Biochemist: The target is FMN reductase (NADPH) from Bacillales: MTEIVILSGSPNRSSRSDRVLGYIGELLKAKNFSVSHLSVTDIPPEVLFHADFNHPSIKGATEQIRNAKGLIVGSPVYKASYTGVLKAFIDLLPMDVLESKPVLPLMTGGSSAHLLALEYALKPLLANLKGHPLKGIYLVDSEIDKELDIPILDTDALQRIDKQTGYFAELITRQQVTL

The starting design is a minibinder of 77 residues: GLKLLDDKTRNILDDLSDDPNITEAQGMAMGRKAVAEAAAAGGDDDEEDFQELFRMLEAYLRLYFSPEMVRARRAAQ

Co-folded model of the target and the binder:
Amino acid sequence: MTEIVILSGSPNRSSRSDRVLGYIGELLKAKNFSVSHLSVTDIPPEVLFHADFNHPSIKGATEQIRNAKGLIVGSPVYKASYTGVLKAFIDLLPMDVLESKPVLPLMTGGSSAHLLALEYALKPLLANLKGHPLKGIYLVDSEIDKELDIPILDTDALQRIDKQTGYFAELITRQQVTL
Amino acid sequence: GLKLLDDKTRNILDDLSDDPNITEAQGMAMGRKAVAEAAAAGGDDDEEDFQELFRMLEAYLRLYFSPEMVRARRAAQ
Repeated sequence: MTEIVILSGSPNRSSRSDRVLGYIGELLKAKNFSVSHLSVTDIPPEVLFHADFNHPSIKGATEQIRNAKGLIVGSPVYKASYTGVLKAFIDLLPMDVLESKPVLPLMTGGSSAHLLALEYALKPLLANLKGHPLKGIYLVDSEIDKELDIPILDTDALQRIDKQTGYFAELITRQQVTL
Repeated sequence: GLKLLDDKTRNILDDLSDDPNITEAQGMAMGRKAVAEAAAAGGDDDEEDFQELFRMLEAYLRLYFSPEMVRARRAAQ
């Protein structure tokens, strides 16, 4: 069973948001968590466009998410919100798929002008699926260099990632104690 | 400037999350103070982005303290 699922909402596999999510996955694997990286680009486009919620790819993704102890969801800012493709994927999941799960939201954007997209758009979406969204992480594109092993240039941004990832990991660990 | 407003906005979000007793009057005052201090500090030529973040912060605080959202937070406690 995979303990943590990372859901990447970027239509671009080489995006800054996807890279940062991968880095967070590496931090969690170093803490001995099992982590699976799920990208919206793994779903056939016709499944998303035609809302084929019975398709095996959607059922498989639903099972992975339902069995996880926590979810990390990332998206670039598109039009002050998460991406349309992320929403198309989310629309195909059960209403309660995140019930009782901690969810670490992450967004990247071109400037601080859209910092609140995390609060306005992503966190309410996750709460509507019955998840418990954490404070989350917003990064400005200039704070990120996809080419580096540690892709975060800004010390304060790196501290924010470490703090939020650490707290998320703590929540997952507390669930495991009762098993 | 914009970076300072960014920092202050994140601090306001943390304060709101950590203290459920912050009133609407207090929250709106925190927002106005943050904007005033960041504007007074100057030093940026990203005025358009500054005004956008200001508008979004103000709108967010009004939503956060709306009767609907206050009821939602109480129910979750």

Where do they meet?

Structural biologist: All structures and outcomes here are computed predictions, untested by experiment. The binder's first and third helices face target residues Leu115, Leu116, Glu119, Tyr120 and Arg160, which lie in helices, and Ser111, Ser112, Ala113 and Lys135, which lie in loops. Throughout, residues numbered above 100 are the target's, and the rest the binder's. Each round is built on and compared with the template, the best design so far.

Biochemist: What do Arg10→His, Leu13→Met and Asp14→Glu do together in helix 1?

Structural biologist: Arg10 touches Leu115 and hydrogen-bonds to the Tyr138 backbone, Leu13 rests on Leu116 and Glu119, and Asp14 forms a salt bridge with Lys135. The variant is far less likely to bind, by the model. It has no reliable placement, and no single substitution can be blamed.

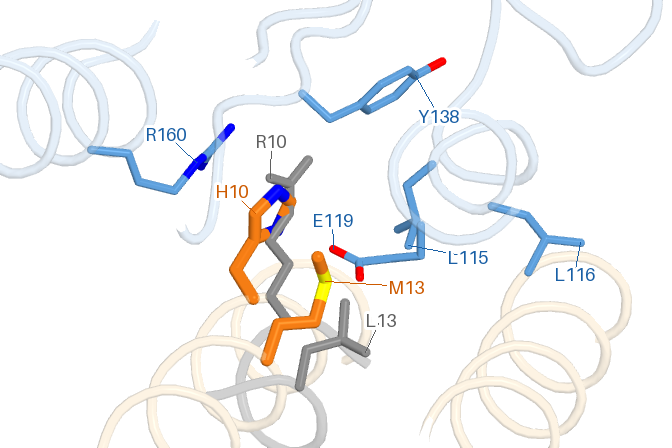
Arg10→His and Leu13→Met, with old side chains gray, new ones orange and target residues, including Leu115, Leu116 and Glu119, blue. Here and below, any dashes link polar atoms that lie close in one sampled model; the discussion ignores those that don't recur across predictions.

Biochemist: And Asp49→Thr, in helix 3?

Structural biologist: Asp49 hydrogen-bonds to Ser111 and touches Ala113. With threonine, the model finds binding far less likely and settles on no clear arrangement. This loop may need aspartate's carboxylate as a hydrogen-bond acceptor.

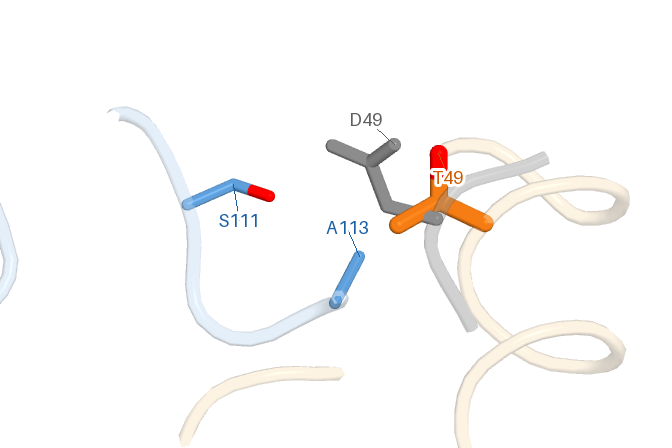
Asp49→Thr, overlaid on the template's pose, beside Ser111 and Ala113.

Biochemist: What about Glu52→Ile, a turn along?

Structural biologist: Glu52 lies against Ala113. This design is more likely to bind, by the model, and becomes the template. Ile52 keeps that contact, and a nonpolar side chain probably suits alanine's methyl group better.

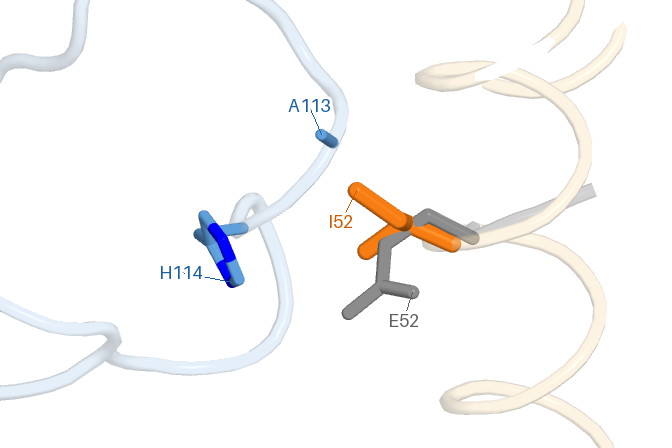
Glu52→Ile beside Ala113 and His114.

Biochemist: How does Asp6→Ala fare?

Structural biologist: Asp6, in helix 1, touches Ser112 and hydrogen-bonds to it. The model rates binding far more likely, so Ala6 joins the template. It only grazes Ser112 and Leu115, and Leu53 leaves Ser112. The contacts don't explain the gain, though alanine may avoid the cost of partly burying a charge.

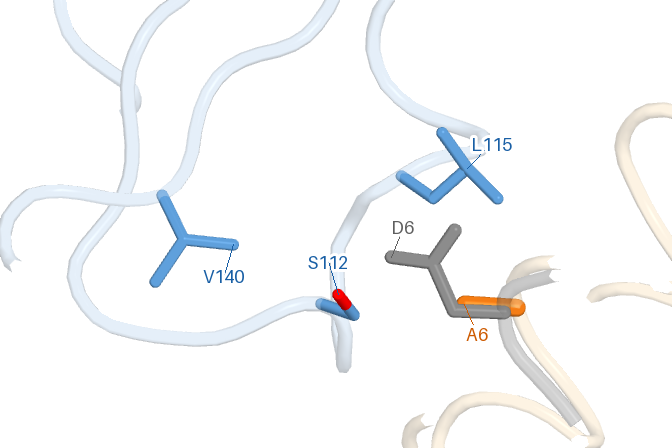
Asp6→Ala near Ser112, Leu115 and Val140.

Biochemist: What happens with Asp49→Ile?

Structural biologist: It replaces the aspartate bonded to Ser111, and binding is predicted to be far less likely. Ile49 still touches Ala113 but loses the hydrogen bond, while Arg10 comes off Leu115 and Leu53 off Leu116. Like threonine, this branched side chain seems a poor substitute for the carboxylate.

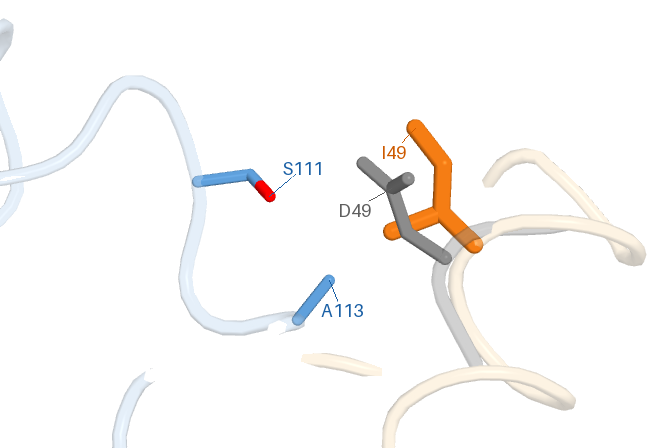
Asp49→Ile beside Ser111 and Ala113.

Biochemist: And Arg10→Gln, Asp14→Glu and Asp18→Gln, along helix 1?

Structural biologist: In this template, Arg10 touches Leu115 and the similarly charged Arg160, Asp14 pairs with Lys135, and Asp18 brushes that lysine. By the model, the variant is less likely to bind. Glu14 keeps the salt bridge, but Gln10 only skims Leu115 and Gln18 has no lasting contact. Thinner packing may be responsible.

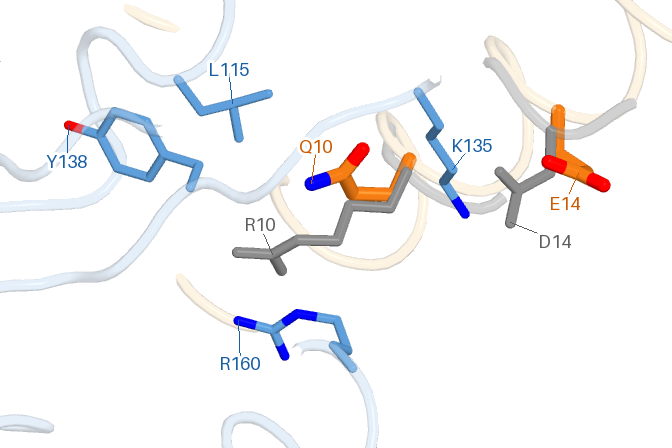
Arg10→Gln and Asp14→Glu near Leu115, Lys135 and Arg160.

Biochemist: Suppose Arg10→Gln comes with Thr9→Leu and Met56→Gln?

Structural biologist: Thr9, next to Arg10, sits on Leu115 and Leu116. Met56, in helix 3, lies against Tyr120 and shares a backbone hydrogen bond with it. Binding becomes far less likely in the model. Leu9 has no stable partner, Gln10 touches Arg160, and Gln56 keeps only the backbone bond. Ile52 also leaves Ala113. New polar contacts, including a salt bridge from Lys3 to Glu143, apparently cannot repay the lost packing.

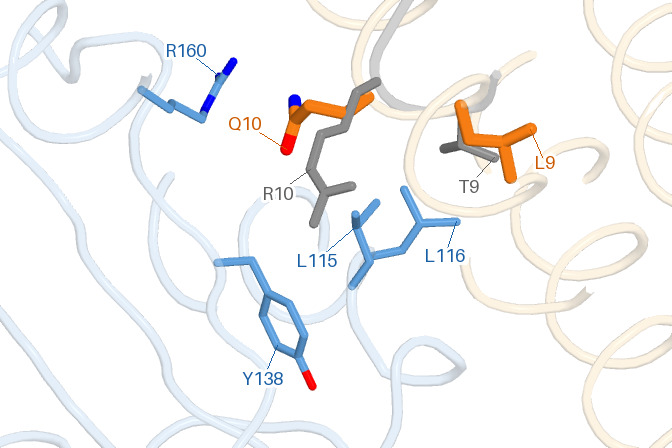
Arg10→Gln and Thr9→Leu near Leu115, Leu116 and Arg160.

Biochemist: What does Leu53→Trp do?

Structural biologist: Leu53, in helix 3, nestles against Ala113 and Leu116. Tryptophan makes the design far less likely to bind, by the model. No convincing complex emerges, perhaps because the ring is too bulky.

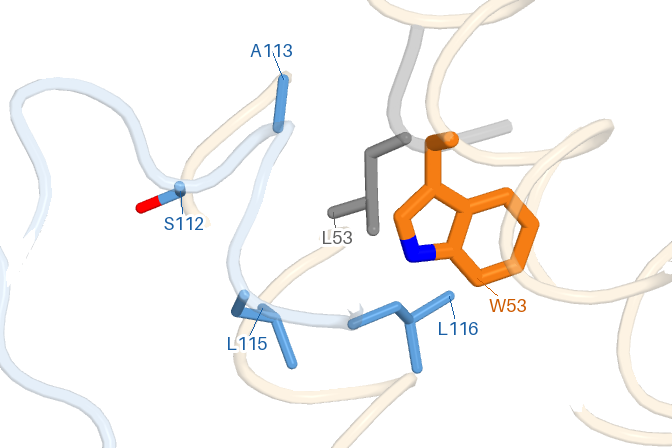
Leu53→Trp among Ser112, Ala113, Leu115 and Leu116.

Biochemist: And Leu53→Ser?

Structural biologist: The same contacts are at stake, and the model judges binding far less likely. Ser53 scarcely reaches Ser112 and Ala113. Although Leu57 gains contact with Leu116 and Leu63 with Tyr120, serine seems too small and polar for this space.

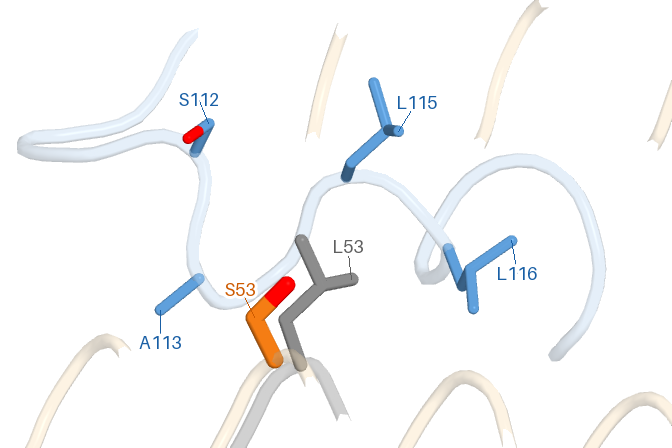
Leu53→Ser near Ser112, Ala113 and Leu116.

Biochemist: What of the round combining Ala6→Glu, Arg10→Gln and Asp14→Asn?

Structural biologist: Ala6 grazes Ser112 and Leu115, Arg10 meets Leu115 and Arg160, and Asp14 pairs with Lys135. This combination is far less likely to bind, by the model, and cannot be placed reliably. Restoring an acid at position 6 may undo the earlier gain, but that effect isn't isolated.

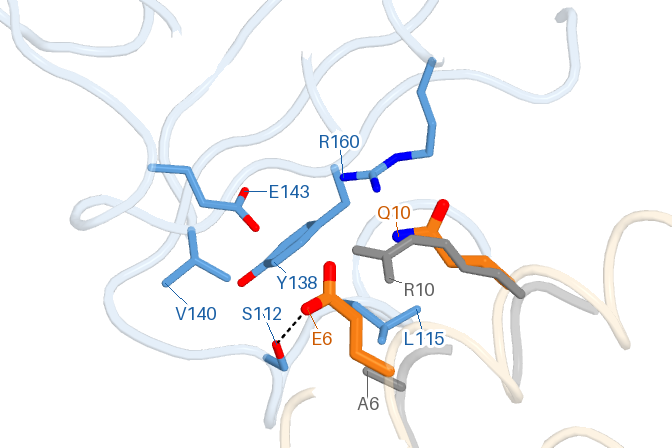
Ala6→Glu and Arg10→Gln near Ser112, Leu115 and Arg160.

Biochemist: How about Leu53→Glu?

Structural biologist: An acid replaces the leucine facing Ala113 and Leu116. The model makes binding far less likely and gives no dependable pose. These nonpolar neighbors probably offer a charge nothing in return for shedding water.

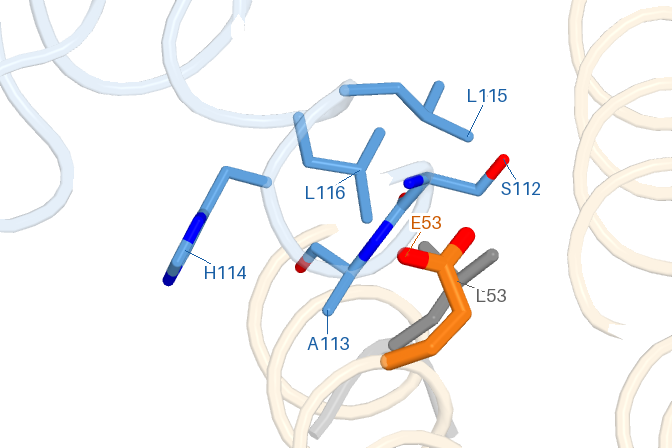
Leu53→Glu near Ala113, His114 and Leu116.

Biochemist: And Tyr60→Met, further along helix 3?

Structural biologist: Tyr60 lies against Glu119 and Tyr120, with a backbone hydrogen bond to the latter. Methionine leaves the design less likely to bind, by the model. Both Tyr120 contacts survive and Met56 gains Leu116, but the Glu119 contact goes. An aromatic ring probably covers this surface better.

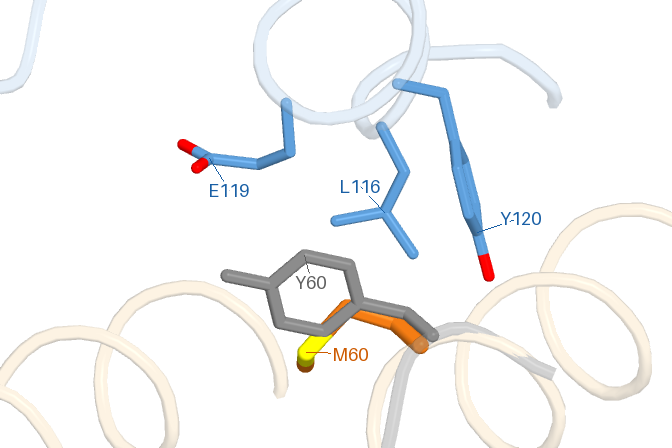
Tyr60→Met beside Leu116, Glu119 and Tyr120.

Biochemist: What about Leu53→Met?

Structural biologist: Compared with leucine on Ala113 and Leu116, binding is less likely in the model, though the drop is smaller than for the other replacements. Met53 touches Ala113 and Leu115, Leu57 picks up Leu116, and Thr9 loses Leu115. Leucine's shape seems to matter alongside its hydrophobicity.

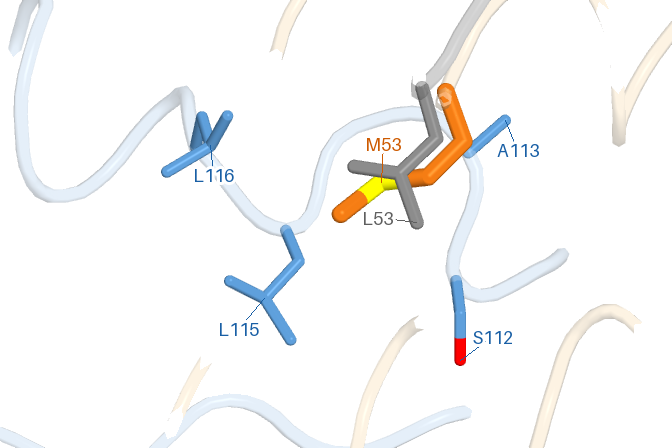
Leu53→Met near Ala113, Leu115 and Leu116.

Biochemist: What comes of Asp7→Arg, Arg10→Gln and Ala59→Asn?

Structural biologist: In helix 1, Asp7 has no regular target contact and Arg10 touches Leu115 and Arg160; in helix 3, Ala59 brushes Tyr120. The model finds this variant more likely to bind, and all three enter the template. Arg7 grazes Asp156, Gln10 rests on Arg160, and Asn59 still brushes Tyr120. Asp14 switches its salt bridge from Lys135 to Arg160, and Ser17 meets Lys135. Relieving repulsion near Arg160 may help, but Gln10 also appears in losing combinations and cannot take the credit alone.

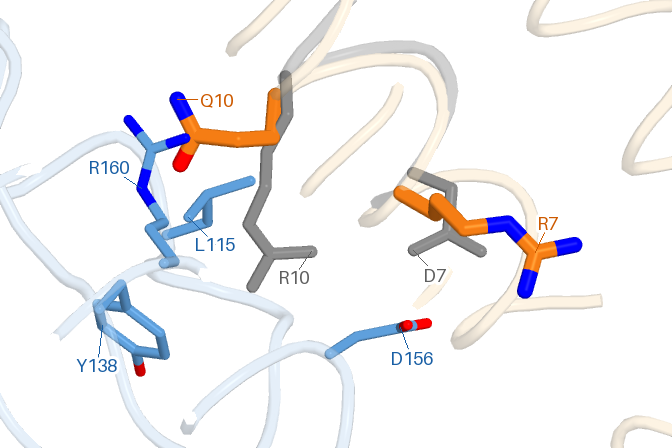
Arg10→Gln and Asp7→Arg near Leu115, Asp156 and Arg160.

Biochemist: And Asp14→Ile, Ile52→Leu and Tyr60→Trp?

Structural biologist: Asp14 now pairs with Arg160, Ile52 touches Ala113, and Tyr60 spans Leu116, Glu119 and Tyr120. By the model, binding is far less likely. Leu52 keeps Ala113 and Trp60 loses only Leu116, but Ile14 merely skims Lys135 and Gln10 leaves Arg160. The missing salt bridge is a plausible cause, though not an isolated one.

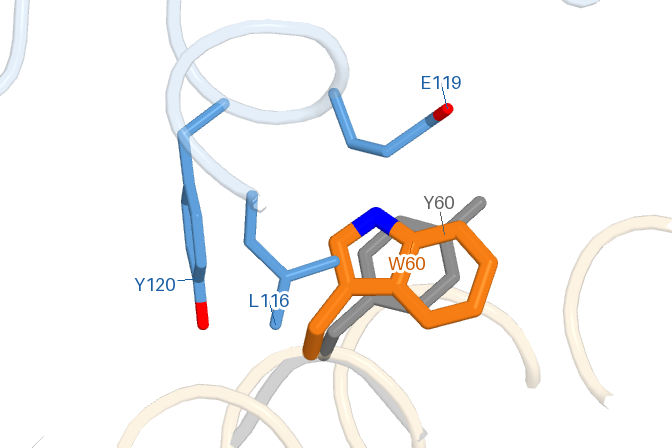
Tyr60→Trp beside Leu116, Glu119 and Tyr120.

Biochemist: How does Met56→Asp fare?

Structural biologist: Met56 has its packing and backbone hydrogen bond with Tyr120. The aspartate variant is more likely to bind, by the model, and becomes the template. Asp56 keeps both contacts and adds Leu116, while Ile52 reaches His114. A shorter side chain may let the helix settle closer, though the contacts don't explain why a charge is tolerated.

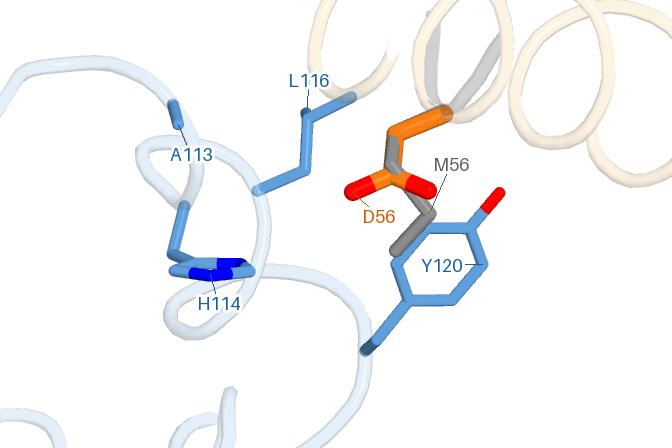
Met56→Asp near His114, Leu116 and Tyr120.

Biochemist: What about Gln10→Asp, Asp14→Gln and Ser17→Trp, in helix 1?

Structural biologist: Gln10 and Asp14 engage Arg160, and Ser17 touches Lys135. The model rates binding less likely. Asp10 forms a salt bridge with Lys135, Gln14 touches that lysine, and Trp17 covers it and Leu134. Thr9 loses Leu115, and Asp18 its salt bridge with Lys135. Gathering around the lysine may not compensate for abandoning Arg160.

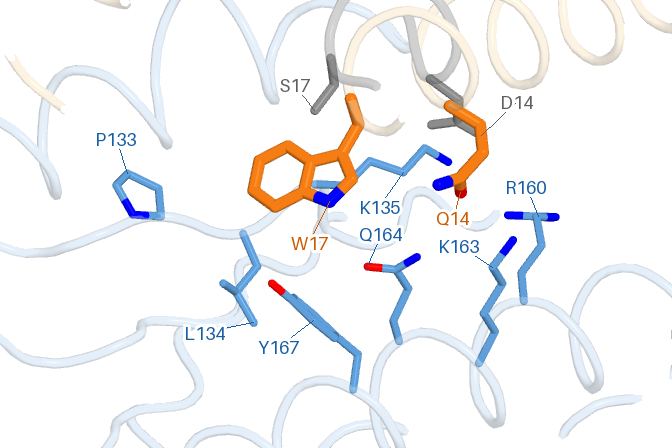
Ser17→Trp and Asp14→Gln near Leu134, Lys135 and Arg160.

Biochemist: Which design comes out best?

Structural biologist: The one carrying Asp6→Ala, Asp7→Arg, Arg10→Gln, Glu52→Ile, Met56→Asp and Ala59→Asn. By the model, it has a confident interface and is far more likely to bind than the start: GLKLLARKTQNILDDLSDDPNITEAQGMAMGRKAVAEAAAAGGDDDEEDFQILFRDLENYLRLYFSPEMVRARRAAQ

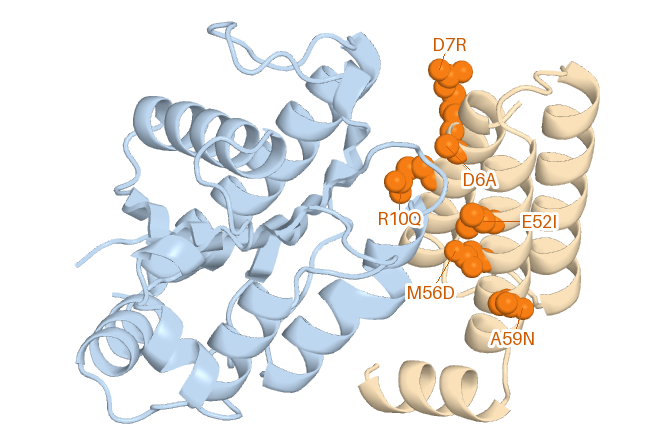
The final complex, with the target pale blue, the binder pale orange and side chains differing from the start as orange spheres.

Biochemist: So what does this target want from a binder?

Structural biologist: The predictions favor well-fitted packing from Ala113 to Tyr120, supplied by the binder's Thr9, Leu13, Ile52, Leu53 and aromatic Tyr60, with a short aspartate at 56 and a small, neutral alanine at 6. Around that, they favor Asp49 bonding to Ser111 and, on evidence from combined substitutions only, neutral Gln10 beside Arg160 with acids at 14 and 18 for Arg160 and Lys135. They argue against acids at 6 or 52, threonine or isoleucine at 49, methionine at 60, and a bulkier, smaller, charged or more flexible replacement for Leu53.